# Designing a minibinder for a secreted Streptomycetaceae protein

Our target is a secreted protein from Streptomycetaceae, or possibly one domain of it.

Target sequence: MAAVIVGLGVWWLLKSLADSWAPPDDHVAASDRRVCPQTSMNNDPLADATSHFELVLPRGATGVVFTATVGGLQGDSDLSLRFTTTAAGLASFLTASRISPPTPTTRVTDGDWTIFPSSSKPTGPCGLTPPVGPHMVYSQDQPDGPMGSSPRSVAVDMTDPAHPVVWVDALDI

Starting binder: SSPFNVYEVYEYYRDNFPPEVQEILEELAKKYRYDPDAFLEEARRRLEEAGYIGWYYYLLILIHYAKVLQQ

Backbone model:
């Protein structure tokens, strides 16, 4: 009786540690073609990540690619996401996700943000990189409530204003 | 339903724009108060001509954002 309980406890502890060290199990996200195949880390479902960061993707978003971890090794969560939408879809995304348009403060006159800390500007999923230039609009905020310390960085590519491309990084550490 | 008023939106965000852009947008927002498409088309032209095209993309996001909030 006691030996079985101790053995199960030790086994459970070792399994928990091994799961923490194992390469990501991409079986959870394997059926979602929007997950980046170049990223071998464990990817959680997009809906779990967007729910965690209080992000509401617009209906009819296209070109969706992402990487996501919810509740990593130290409870860390992160999301890197790109999608294409319409002007109305962009506005719905911002309002439903409670992302205010940026207030220009330290922005340079060429339309670029001040350089964020190393975790700042969206870096793009799957080795994709957001373009730079005057057609880019950046925003960063911290949502209210339990996730209020979880910054969300958004870059909007307005090269085609009818079909803006949205780049999102979100991090909860 | 009230028509969408670009002048009220511009006035709410006015202090976010530099004075040179404010002069352009104030004129256009009064002229096209209830015509956001015409407002944005002329704003694009005037801001690009004056070297402020980045402020047009910011304005474009603001106007669409405000339209959703009105709904």
């Amino acid at each position: 009786m006691a030996a079985v309980i101790v053995g199960l406890g030790v086994w459970w502890l070792l399994k928990s540690l091994a799961d923490s060290w194992a390469p990501p199990d991409d079986h959870v996200a394997a059926s979602d073609r929007r997950v980046c195949p170049q990223t071998s880390m464990n990817n959680d479902p997009l809906a779990d990540a967007t729910s965690h960061f209080e992000l509401v993707l617009p209906r009819g978003a296209t070109g969706v690619v992402f990487t996501a971890t919810v509740g990593g090794l130290q409870g860390d969560s992160d999301l890197s996401l790109r999608f294409t939408t319409t002007a109305a879809g962009l506005a719905s995304f911002l309002t439903a996700s409670r992302i205010s348009p940026p207030t220009p403060t330290t922005r340079v006159t060429d339309g670029d943000w001040t350089i964020f800390p190393s975790s700042s500007k969206p870096t793009g999923p799957c080795g994709l990189t957001p373009p730079v230039g005057p057609h880019m609009v950046y925003s960063q905020d911290q949502p209210d409530g339990p996730m209020g310390s979880s910054p969300r960085s958004v870059a909007v590519d307005m090269t085609d204003p009818a079909h803006p491309v949205v780049w999102v990084d979100a991090l909860d550490i | 339903s009230s028509p969408f008023n670009v002048y009220e939106v511009y006035e709410y965000y006015r202090d976010n724009f530099p004075p040179e852009v404010q002069e352009i947008l104030e004129e256009l927002a009064k002229k096209y108060r209830y015509d956001p498409d015409a407002f944005l088309e002329e704003a694009r032209r005037r801001l690009e001509e004056a070297g402020y095209i980045g402020w047009y993309y910011y304005l474009l996001i603001l106007i669409h954002y405000a339209k959703v909030l009105q709904q």

Every structure and outcome here comes from computational prediction, and none has been measured.

## N16->M/Y58->M

When we model N16->M/Y58->M, the complex is destabilized relative to the starting binder, our current lead. In the lead, N16 on binder helix 1 touches the target's loop residue P104. Y58, on binder helix 4, lies against target P102 and P104 and hydrogen-bonds to the P102 backbone. Methionine offers neither that bond nor a ring, which may matter, but the variant has no reliable pose to inspect.

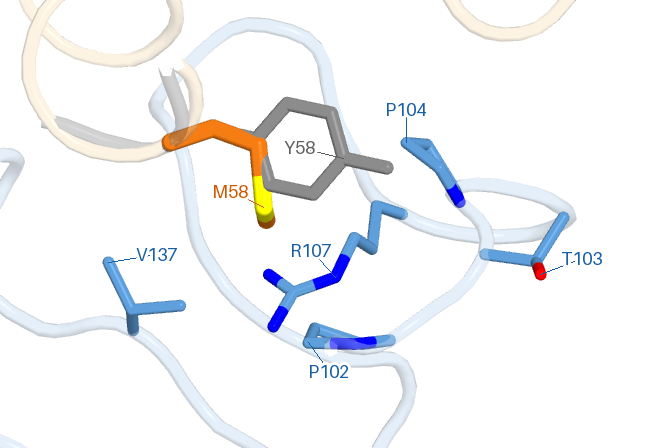
Y58->M is laid onto the earlier pose, with the old side chain gray, the new one orange, and target residues including P102 and P104 blue. These views use one predicted model apiece and draw its polar contacts as dashes; the text follows the consensus of the predictions, so the two can differ.

## V68->N/L69->R

Under V68->N/L69->R, predicted interaction with the target is essentially unaffected. Near the end of binder helix 4, asparagine keeps valine's contact with target A91 and adds hydrogen bonds to S92 and T95. Arginine only grazes T95, where leucine rested. A gain and a loss may be cancelling, and we keep the current lead.

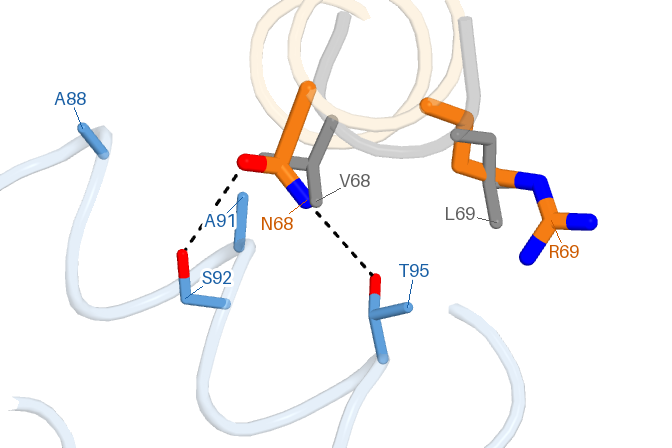
V68->N/L69->R is shown with target A88, A91, S92 and T95.

## I53->L/L60->M

Bearing I53->L/L60->M, the binder is predicted to bind less strongly. In the lead's helix 4, I53 meets target P134, while L60 meets target M158 and P161. Both replacements remain hydrophobic, so shape could be the issue, though without a dependable pose we cannot say where.

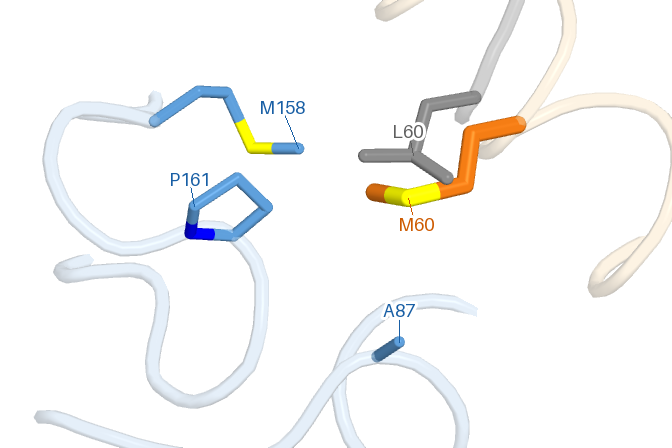
L60->M is shown with target A87, M158 and P161.

## I61->E/L62->V

The I61->E/L62->V variant shows much poorer predicted binding, and its placement is uncertain. Binder I61 normally sits in a hydrophobic patch of target L90, V137, V156 and M158, while L62 touches target P101. Burying a carboxylate in that patch would probably be costly, and the shorter valine might also fall short of P101.

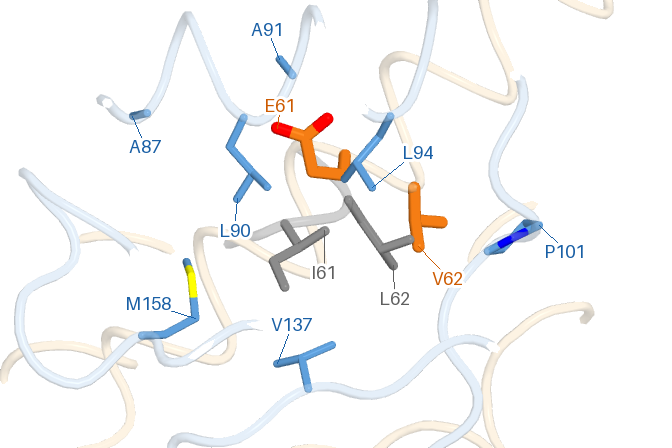
I61->E/L62->V is shown with target residues including L90, P101, V137 and M158.

## Y58->L/V68->Q

After Y58->L/V68->Q, predicted binding deteriorates, and no trustworthy pose emerges. Leucine cannot make tyrosine's hydrogen bond to target P102, and glutamine replaces the valine beside target A91 and T95. Since binder position 68 has already accepted an amide, I suspect the lost tyrosine.

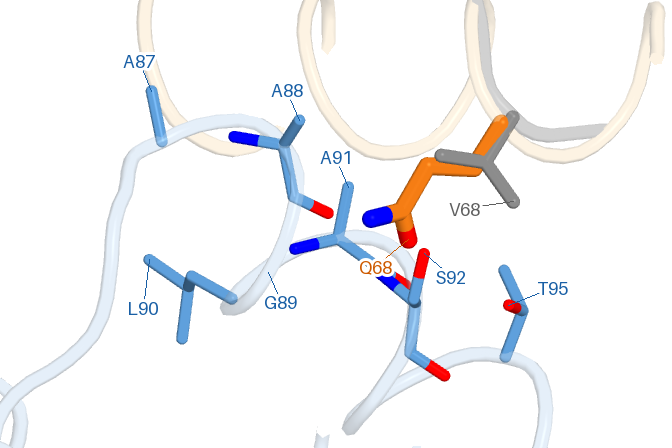
V68->Q is laid onto the earlier pose, near target A91, S92 and T95.

## Y58->I/Y65->F

When Y58->I/Y65->F is modeled, the complex is strongly destabilized. Binder Y65 ordinarily nestles among target L94, T95 and P101, where a helix gives way to a loop. This design removes its hydroxyl along with the ring and hydrogen bond of Y58. With no credible pose, we cannot separate those effects.

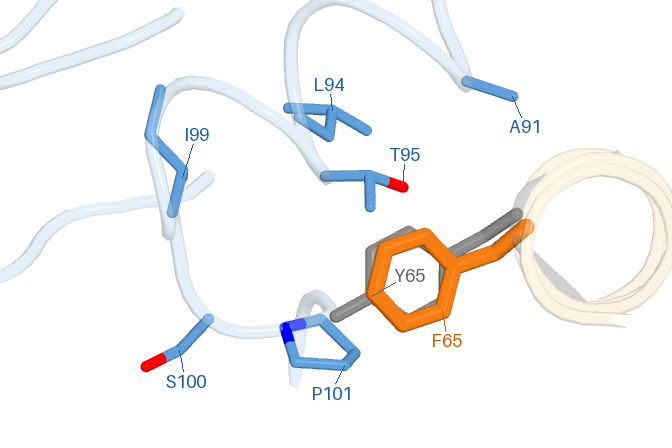
Y65->F is shown with target residues including L94, T95 and P101.

## Q22->R/A38->R

With Q22->R/A38->R, we expect the interaction to be about the same. These positions, on binder helices 2 and 3, make no persistent target contact before or after, which probably explains the indifference. The starting binder remains the current lead.

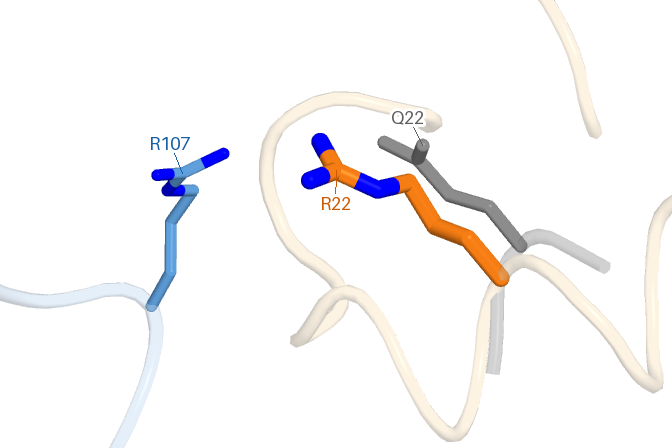
Q22->R is shown with target R107.

## G54->S/V68->A

Carrying G54->S/V68->A, the binder is predicted to bind more strongly. Glycine in binder helix 4 hardly reaches target P134, whereas serine contacts both P134 and I115. Alanine at 68 keeps target A91 but gives up T95. The added contact could help, as could both new residues' greater preference for a helix. This becomes the current lead.

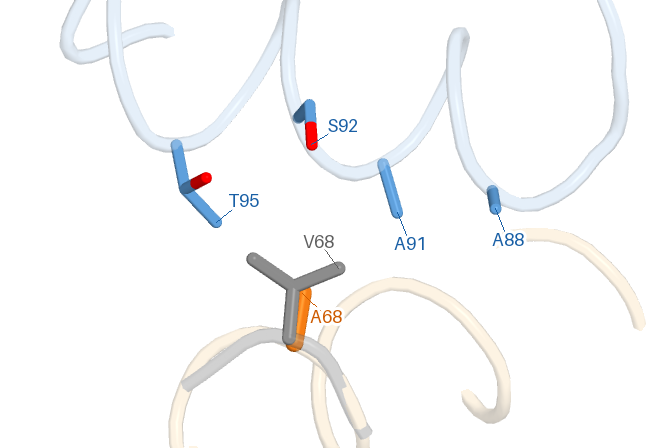
V68->A is shown with target A88, A91, S92 and T95.

## Y58->I/Y65->N

The Y58->I/Y65->N variant shows far poorer modeled binding and has no reliable pose. In our new lead, binder Y58 also touches target I115, while Y65 still meets L94, T95 and P101. Removing both rings plausibly leaves too little surface against the target's proline-rich loop.

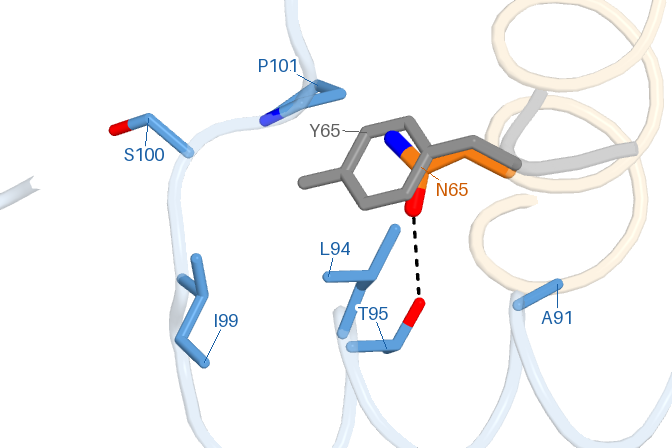
Y65->N is shown with target residues including L94, T95 and P101.

## Y52->E/W55->Y

Following Y52->E/W55->Y, predicted binding deteriorates sharply, and the binder docks differently. Binder position 52 has no lasting target contact in either form. W55 lies against target P104 and I115, but its tyrosine replacement ends up at A88 and A91. The larger indole may help hold the original orientation, although an indirect effect from position 52 is possible.

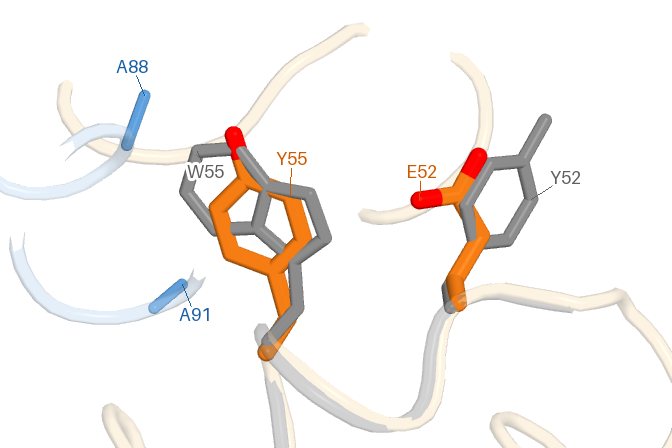
Y52->E/W55->Y is shown with the old binder laid onto the new pose, beside target A88 and A91.

## N16->T/Y65->W

When we model N16->T/Y65->W, the complex is destabilized. Threonine only brushes target P104, which asparagine contacted. Tryptophan keeps target L94 and P101 but trades T95 for I99. Notice the neighbors, too: binder I61 loses target L90, and L62 loses P101. The bulkier ring may be nudging helix 4 away.

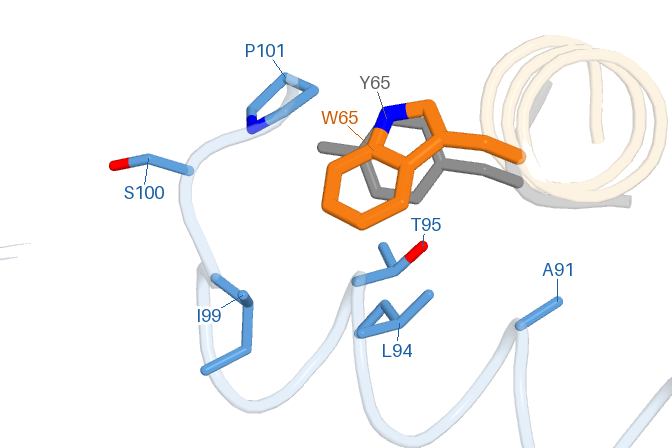
Y65->W is shown with target residues including L94, T95, I99 and P101.

## N16->R/S54->E

Under N16->R/S54->E, the predicted interaction is roughly unchanged. Arginine retains target P104 and adds hydrogen bonds to the backbone of P101 and P102. Glutamate keeps serine's contact with target P134 but loses I115. New hydrogen bonds bring no net gain here, and neither replacement is carried forward.

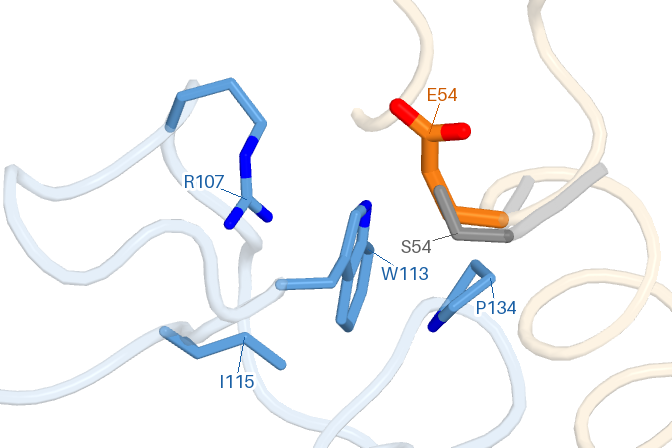
S54->E is shown with target R107, W113, I115 and P134.

## R14->K/L60->V

Bearing R14->K/L60->V, the binder is predicted to bind much more strongly. Position 14, on binder helix 1, has no sustained target contact with either side chain. Valine at 60 keeps target M158 and drops leucine's contact with P161. A compact side chain might let helix 4 settle better, but the contacts do not explain so large a gain. Both replacements enter the current lead.

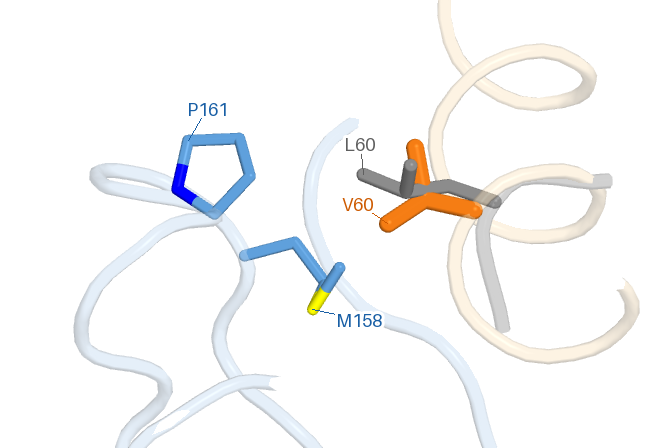
L60->V is shown with target M158 and P161.

## S54->E/A68->E

The S54->E/A68->E variant shows better predicted binding. In the lead, binder S54 now only skims target W113, I115 and P134, whereas glutamate rests against P134. At 68, alanine touches just target A91, while glutamate also reaches S92 and T95 and hydrogen-bonds to S92. A carboxylate plausibly suits those hydroxyl-bearing residues, though either replacement could contribute. This is our new current lead.

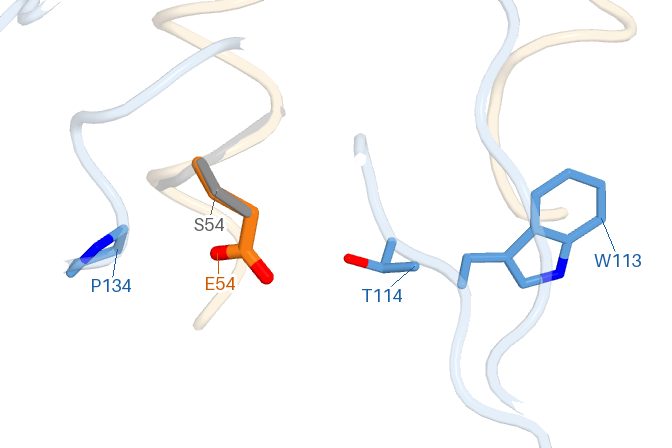
S54->E is shown with target W113, T114 and P134.

## N16->F/Y65->F

After N16->F/Y65->F, modeled binding deteriorates markedly. Yet F16 keeps target P104 and adds T103, while F65 retains tyrosine's partners L94, T95 and P101. These contacts leave the decline unexplained. Either the missing hydroxyl at 65 or the new ring at 16 could be responsible.

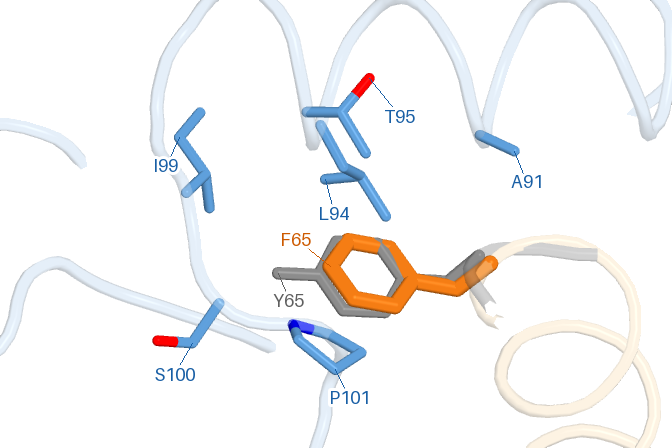
Y65->F is shown with target residues including L94, T95 and P101.

## Y58->N/L69->R

When Y58->N/L69->R is modeled, the complex is greatly destabilized. Asparagine preserves the hydrogen bond to the target's P102 backbone and the P104 contact, but exchanges close packing with P102 and I115 for V137. Arginine again only grazes target T95, and binder Y57 loses target P161. Since L69->R was tolerated in an earlier pairing, I infer that the hydrogen bond cannot make up for the missing ring.

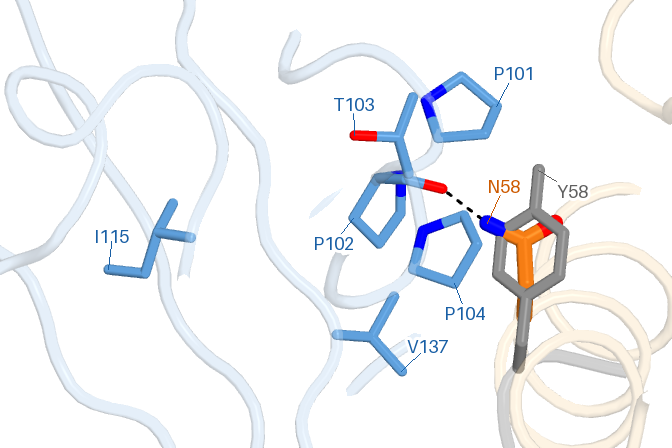
Y58->N is shown with target residues including P102, P104, I115 and V137.

## Y58->F/E68->D

With Y58->F/E68->D, the predicted interaction is strongly disfavored, and the binder adopts another pose. F58 leaves target P102, P104 and I115 for A87, L90 and A91. D68 leaves the target helix and its bond to S92, landing by P134. Losing the tyrosine hydroxyl and shortening the acid may each remove a bond that sets the orientation.

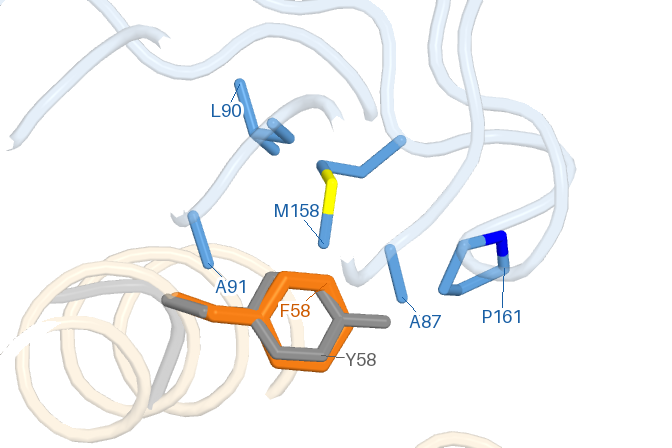
Y58->F/E68->D is shown with the old binder laid onto the new pose, near target A87, L90, A91, M158 and P161.

## The final design and what this target wants

The best design carries R14->K/G54->E/L60->V/V68->E relative to the start. Its interface is confidently modeled, and its predicted binding is far better.

Final binder: SSPFNVYEVYEYYKDNFPPEVQEILEELAKKYRYDPDAFLEEARRRLEEAGYIEWYYYLVILIHYAKELQQ

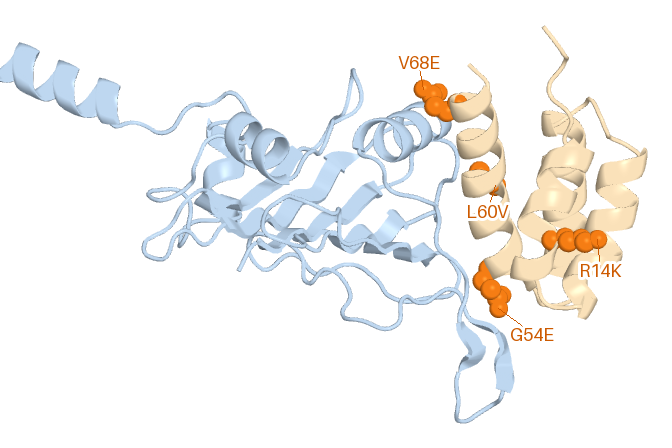
The final complex shows the target in pale blue and the binder in pale orange, with side chains that differ from the start as orange spheres.

The predictions favor an interface carried by binder helix 4, with hydrophobic I61 against target L90, V137, V156 and M158. They favor tyrosine at 58, offering both a ring and a hydrogen bond to target P102, and tyrosine at 65, among target L94, T95 and P101. Every design replacing either tyrosine fares worse, although replacements always come in pairs, so individual roles remain inferences.

Around these, the preferred design keeps large aromatics at binder 55, against target P104, W113 and I115, and at 57, against P134, H135, M158 and P161. Binder L62, H64 and L69 cover target P101, A87 and T95, respectively, while N16 and P18 touch target P104 and W113.

The predicted gains come with compact valine at binder 60, paired with K14, and with glutamates at 54 and 68, beside target P134 and S92. The predictions argue against charge at 61, a smaller ring at 55, a bulkier ring at 65, and any replacement at 58 that gives up either the ring or the hydrogen bond.